# Nanobody mutations against a Nostoc tetratricopeptide repeat protein

The target is a tetratricopeptide repeat protein from Nostoc: MAIRLTDTPKVPTLTAEDFFNQGLDKQKKGDLQGAITAYTEAIRLNPNFAPAYYNRGVVRTELGDKKGAITDLQQAADIFKQQGKIEDYQKALEIINQLQK

Starting nanobody (both chains are numbered sequentially): QVQLQESGGGLVQAGGSLRLSCAVSGISFWLAIMYWYRQAPGKQRELVAIITSDGRTKYADSAKGRFTISRDNTKNTVYLQMDNLKPEDTAVYYCNADYAFLSYWGQGTQVTVSS

This is the structural model for those sequences.
């Protein structure tokens, strides 16, 4: 979903990107469970929002949830590849590979 | 809190060498892509080198053959070895971490190369 640059509503309608940004803020402050909750809501609003899967995977890695992290990172990788975002795709695969060693 | 602390800058004569370090805390360093940037007075900040989480490197044309980026994941530290320094390399050098679509910056370390 694209946000029009000139027509952003004055009363905010929370988008997947808004929840992703909330997740980023929580992750930056060390609120890892809160970050997972925010990224999960971003994914619910946009199931093709690869950065939310990617970051939830990283936070799950930090929390020791290896299986959950790999699941999320693989979903992010698949979407990045589909979108032609080859560098982001490769970043996700590198983490998966390191987690599987 | 995430901290990036650069060190190793200073005054050096042309042709000399310096090794910059950037110690990283507050994130899982092995997941980060690390960058060195530099900024000369009145100029735009420019990329110098990249090292990926798995150790692959890329260099700006101005750095190729003279600078080497490396990392030590056991010390949570990224390095920039700078050889054959030129006055044109005079700048503040910044380390930068790309971690989960977050960007963290150090405060910079001054490198001054005298002729």
């Amino acid at each position: 979903m694209a946000i029009r640059l000139t027509d952003t509503p004055k009363v905010p309608t929370l988008t997947a990107e808004d929840f992703f940004n909330q997740g980023l803020d929580k992750q930056k402050k060390g609120d890892l469970q809160g970050a997972i909750t925010a990224y999960t809501e971003a994914i619910r609003l946009n199931p093709n929002f690869a950065p939310a899967y990617y970051n939830r995977g990283v936070v799950r890695t930090e929390l020791g949830d290896k299986k959950g992290a790999i699941t999320d990172l693989q979903q992010a990788a698949d979407i990045f590849k589909q979108q032609g975002k080859i560098e982001d795709y490769q970043k996700a695969l590198e983490i998966i590979n390191q987690l599987q060693k | 809190q995430v901290q990036l602390q650069e060190s190793g800058g200073g005054l050096v004569q042309a042709g000399g060498s310096l090794r910059l370090s950037c110690a990283v805390s507050g994130i899982s360093f092995w997941l980060a892509i690390m960058y060195w940037y530099r900024q000369a007075p009145g100029k735009q900040r420019e990329l110098v080198a990249i090292i990926t989480s798995d150790g692959r490197t890329k260099y700006a044309d101005s750095a190729k053959g003279r600078f080497t980026i490396s990392r030590d994941n056991t010390k949570n530290t990224v390095y920039l070895q700078m050889d054959n320094l030129k006055p044109e390399d005079t700048a503040v050098y910044y380390c930068n971490a790309d971690y989960a679509f977050l960007s963290y910056w150090g405060q910079g370390t001054q490198v001054t190369v005298s002729s």

All structures and binding effects here are computed predictions, not measurements.

## Asp98Gly

Asp98Gly is predicted to diminish binding. In the nanobody's CDR3 loop, Asp98 forms a salt bridge with target Lys91, whereas glycine makes no lasting contact. Losing the charge pair probably explains the result, although glycine may also loosen the loop. The starting design remains the current lead.

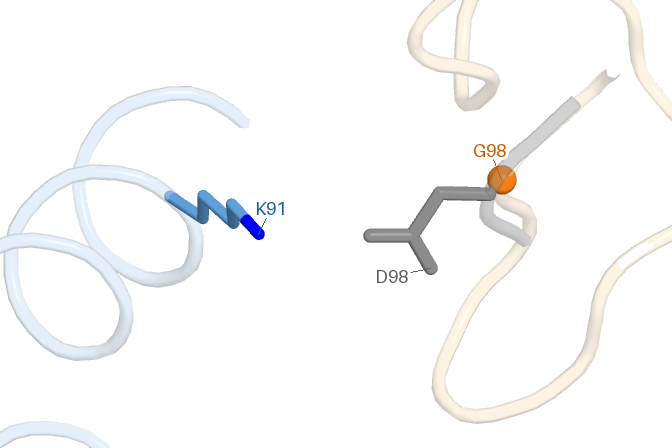
Asp98Gly beside target Lys91, with the old side chain in gray, the new in orange and target residues in blue. Here and below, any dashes link polar atoms that lie close in one sampled model; the discussion ignores those that don't recur across predictions.

## Asp54Tyr

With Asp54Tyr, the nanobody is far less likely to bind, by the model. Asp54 in CDR2 lies against target Glu94, an awkward pairing of negative charges. Tyrosine removes that repulsion, yet no reliable binding arrangement emerges. Its bulky ring may fit poorly, but there are no contacts to confirm this.

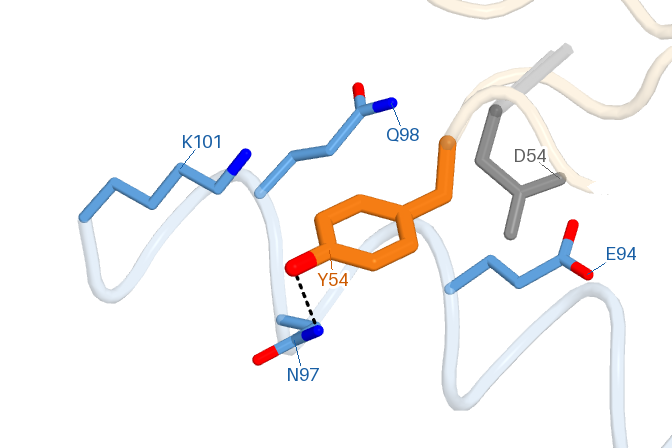
Asp54Tyr with target Glu94, Asn97, Gln98 and Lys101.

## Leu31Thr

Leu31Thr is predicted to destabilize the complex. Leu31 in CDR1 rests against target Thr61 and Ile95, while threonine reaches only Ile95. The shorter, more polar side chain probably covers this patch less well.

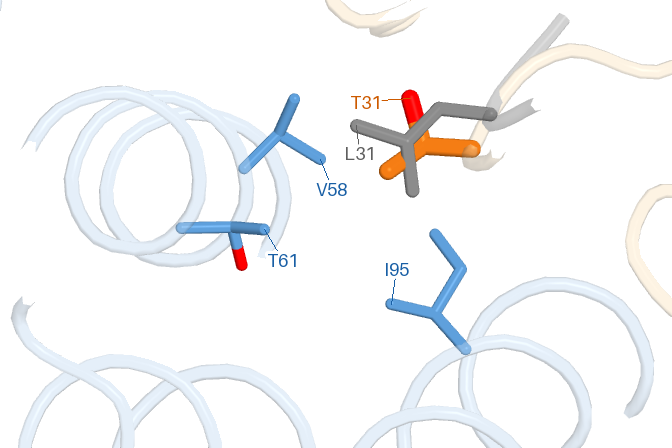
Leu31Thr with target Val58, Thr61 and Ile95.

## Phe101Val

Phe101Val is predicted to diminish binding sharply. Phe101 in CDR3 nestles among target Phe20, Pro51, Tyr54, Phe80 and Asp88, a largely aromatic pocket. The valine candidate cannot be placed with confidence, suggesting that a small hydrophobic group leaves too much of the pocket empty.

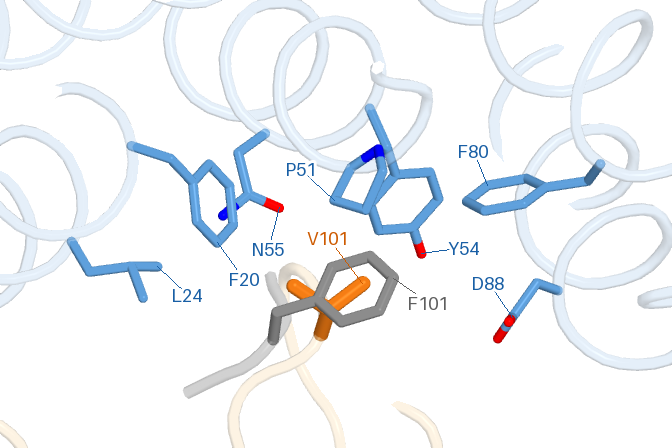
Phe101Val amid target Phe20, Leu24, Pro51, Tyr54, Asn55, Phe80 and Asp88.

## Ala100Glu

By the model, Ala100Glu makes the nanobody much less likely to bind. Ala100 in CDR3 touches target Val58, and its backbone hydrogen-bonds to target Asn55. Glutamate yields no dependable complex, perhaps because this close approach leaves little room for a long, charged side chain.

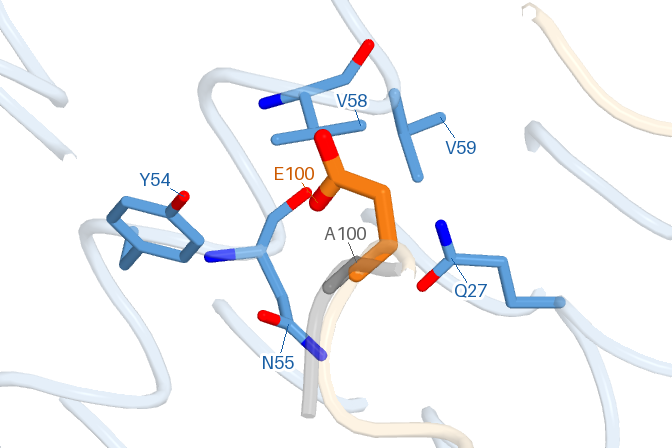
Ala100Glu, overlaid on the earlier design's pose, with target Gln27, Tyr54, Asn55, Val58 and Val59.

## Asp54Asn + Ala100Thr

Together, Asp54Asn + Ala100Thr are predicted to destabilize the complex. Asn54 sheds the repulsive charge and touches target Glu94 and Gln98. Thr100 keeps alanine's interactions and also reaches target Gln27. However, the nanobody's Trp30, Phe101 and Leu102 lose contact with target Leu99, Phe20 and Gln27, respectively. Threonine may nudge its CDR3 neighbors aside, but the two mutations' effects cannot be separated.

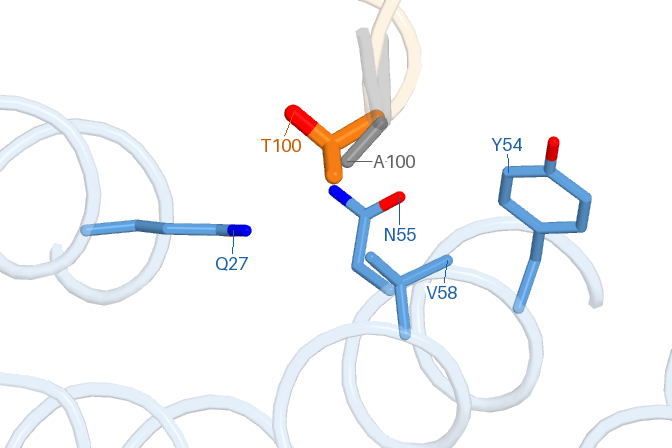
Ala100Thr with target Gln27, Tyr54, Asn55 and Val58.

## Ser28Pro + Leu102Arg

A large loss of binding is predicted for Ser28Pro + Leu102Arg. Ser28 in CDR1 only grazes target Glu62, while Leu102 in CDR3 lies against target Leu24 and Gln27. The candidate has no trustworthy docking position. Proline could distort CDR1, or arginine could bring unwelcome charge to a partly hydrophobic patch near target Lys28.

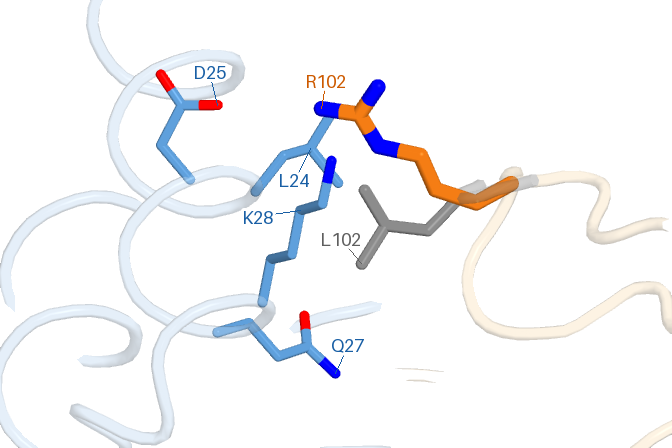
Leu102Arg with target Leu24, Asp25, Gln27 and Lys28.

## Ser28Met

Ser28Met leaves predicted binding essentially unchanged. Methionine extends across target Thr61 and Glu62, which serine hardly reaches, but added contact with these polar residues seems to earn little. The starting design is still the current lead.

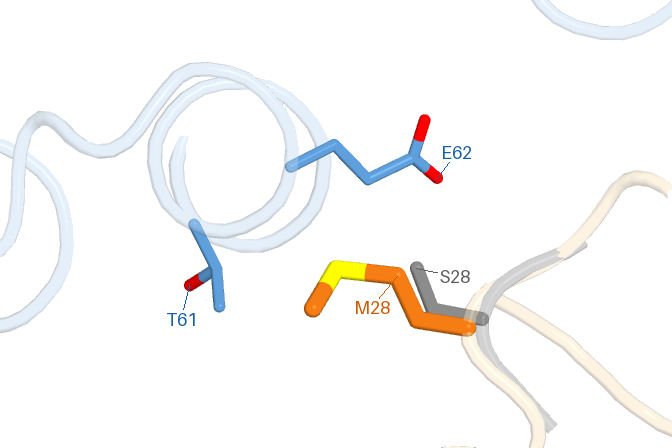
Ser28Met beside target Thr61 and Glu62.

## Ser53Val

Ser53Val is predicted to boost binding greatly. Ser53 in CDR2 only brushes target Glu94 and Gln98. Valine settles against Glu94 and Ile95, and its backbone hydrogen-bonds to Glu94. The nanobody's Thr52 and the backbone of its Asp54 also gain hydrogen bonds to Glu94.

Valine has no polar side-chain atoms, so it probably works by seating the loop against the target helix, where existing polar groups can find a partner. This candidate becomes the current lead.

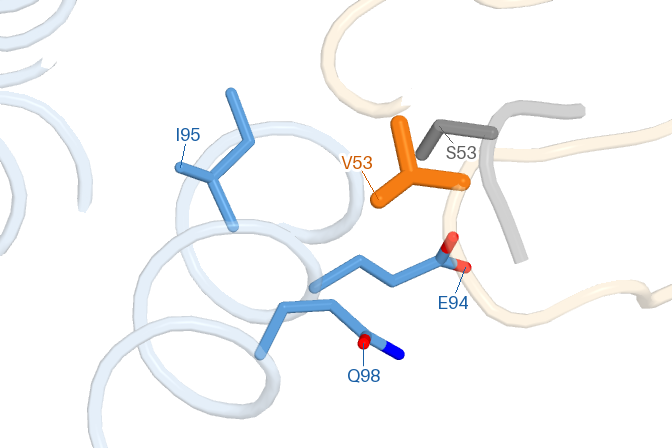
Ser53Val with target Glu94, Ile95 and Gln98.

## Arg56Phe

With Arg56Phe added, the nanobody is about as likely to bind as the current lead, by the model. CDR2 trades a salt bridge with target Glu94 for a ring resting against the same residue. The charge pair therefore looks replaceable, but with no gain, Arg56 stays.

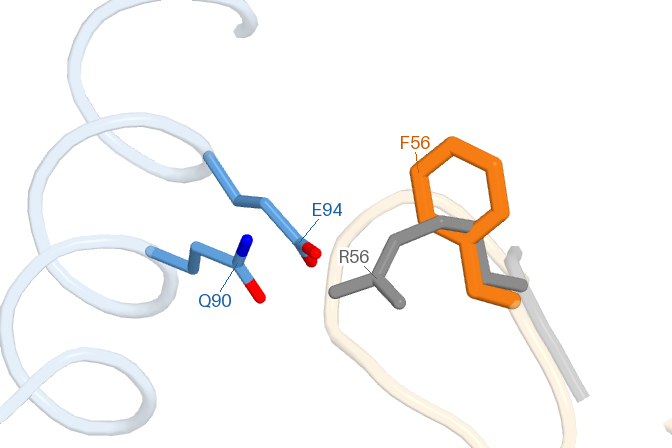
Arg56Phe near target Gln90 and Glu94.

## Leu31Arg

Leu31Arg is predicted to destabilize the complex severely. Leucine's contacts with target Thr61 and Ile95 give way to an uncertain placement of the nanobody. Together with the threonine result, this suggests that position 31 needs a sizeable nonpolar side chain.

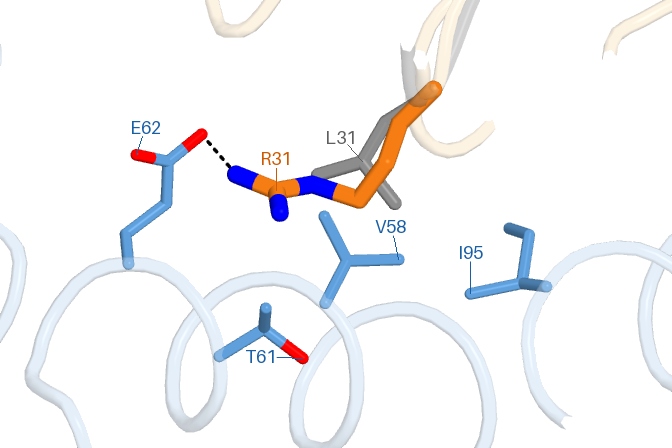
Leu31Arg with target Val58, Thr61, Glu62 and Ile95.

## Asp54Leu + Asp98Glu

The pair Asp54Leu + Asp98Glu is predicted to stabilize the complex. Leu54 gives up aspartate's hydrogen bonds to target Asn97 and Gln98, but keeps the backbone bond to Glu94 and lies against Glu94 and Asn97 without charge repulsion. The longer Glu98 preserves the salt bridge to target Lys91 and adds close packing with it. Either mutation could supply the gain, and both join Val53 in the current lead.

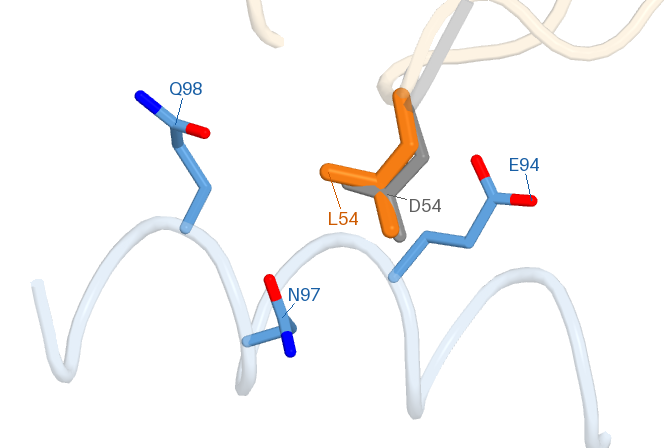
Asp54Leu with target Glu94, Asn97 and Gln98.

## Thr52Asn + Leu102Gln

The model rates Thr52Asn + Leu102Gln far less likely to bind. Asn52 retains threonine's hydrogen bond to target Glu94. Gln102 still touches target Leu24 but loses leucine's contacts with Gln27 and Lys28, and CDR1 also loses contacts. A polar residue may suit position 102 poorly, as arginine hinted, though neither substitution is tested alone.

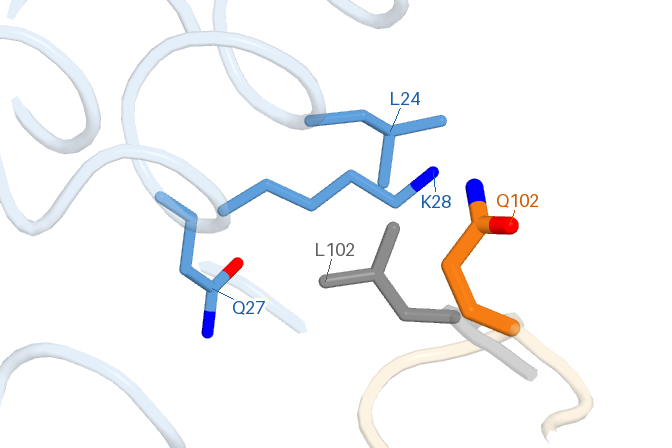
Leu102Gln with target Leu24, Gln27 and Lys28.

## Glu98Leu + Phe101Leu

Glu98Leu + Phe101Leu is predicted to diminish binding substantially. Leu98 still touches target Lys91 but cannot form a salt bridge. Leu101 keeps target Pro51, Tyr54 and Asn55 within reach while losing Phe20 and Phe80. Both losses echo earlier single mutations, though their shares here are unknown.

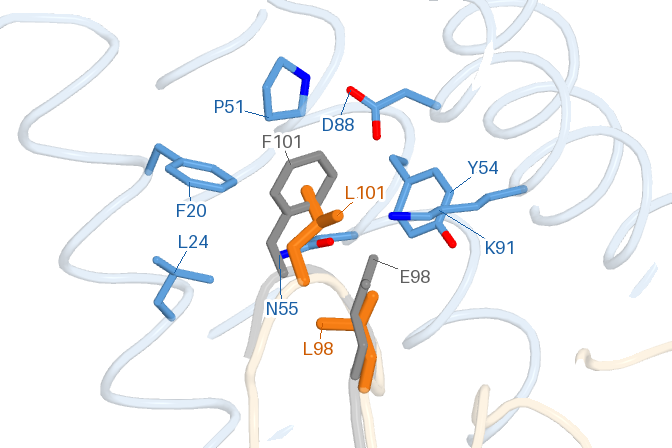
Phe101Leu and Glu98Leu with target Phe20, Leu24, Pro51, Tyr54, Asn55, Asp88 and Lys91.

## Val53Ala + Tyr99Phe

For Val53Ala + Tyr99Phe, the prediction is a much less stable complex. Ala53 loses valine's backbone hydrogen bond and scarcely meets target Glu94. In CDR3, Phe99 stays against target Val58 and Glu62 but lacks the hydroxyl that lets tyrosine hydrogen-bond to Glu62. Alanine plausibly undoes valine's benefit, while the hydroxyl's separate value remains unclear.

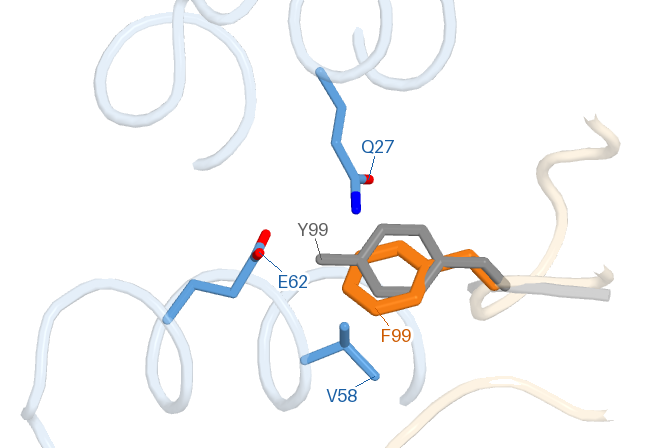
Tyr99Phe with target Gln27, Val58 and Glu62.

## Trp30Ser

Trp30Ser is predicted to boost binding. Tryptophan in CDR1 spreads over target Thr61, Ile95, Gln98 and Leu99, whereas serine touches only Gln98, hydrogen-bonding to it through the backbone. Meanwhile, the nanobody's Leu31 gains target Gln98 and Leu99, and its Val53 gains target Ile95. Removing the large ring apparently lets these neighbors settle closer. Ser30 is kept in the current lead.

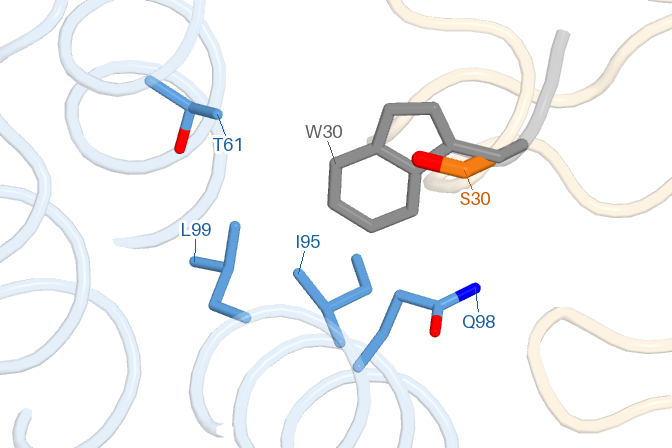
Trp30Ser with target Thr61, Ile95, Gln98 and Leu99.

## The final design

The best design overall carries Trp30Ser + Ser53Val + Asp54Leu + Asp98Glu. It has a confidently modelled interface and is far more likely to bind than the starting nanobody, by the model.

Its sequence is: QVQLQESGGGLVQAGGSLRLSCAVSGISFSLAIMYWYRQAPGKQRELVAIITVLGRTKYADSAKGRFTISRDNTKNTVYLQMDNLKPEDTAVYYCNAEYAFLSYWGQGTQVTVSS

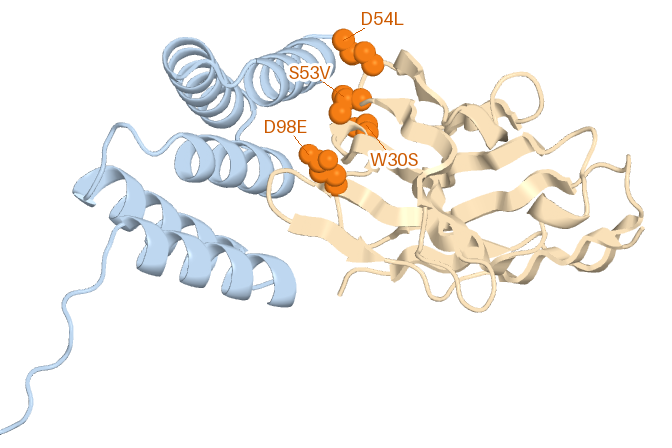
The whole final complex, with the target in pale blue, the nanobody in pale orange and side chains that differ from the start as orange spheres.

## What this target wants from a binder

In CDR3, the predictions favor Phe101 filling the pocket lined by target Phe20, Pro51, Tyr54 and Phe80, a small Ala100 beside target Asn55 and Val58, and an acidic residue at 98 facing target Lys91. Evidence from paired mutations also supports keeping Tyr99 by target Glu62 and Leu102 on target Leu24.

In CDR1 and CDR2, they favor nonpolar Leu31 and Val53 against target Ile95, with a small residue at 30 making room. Thr52 and the CDR2 backbone hydrogen-bond to target Glu94, beside which Leu54 is accepted.

The predictions argue against shrinking Phe101, removing the charge at 98, placing polar or charged side chains at 31, or introducing glutamate at 100 or tyrosine at 54. Methionine at 28 and phenylalanine at 56 bring no expected benefit.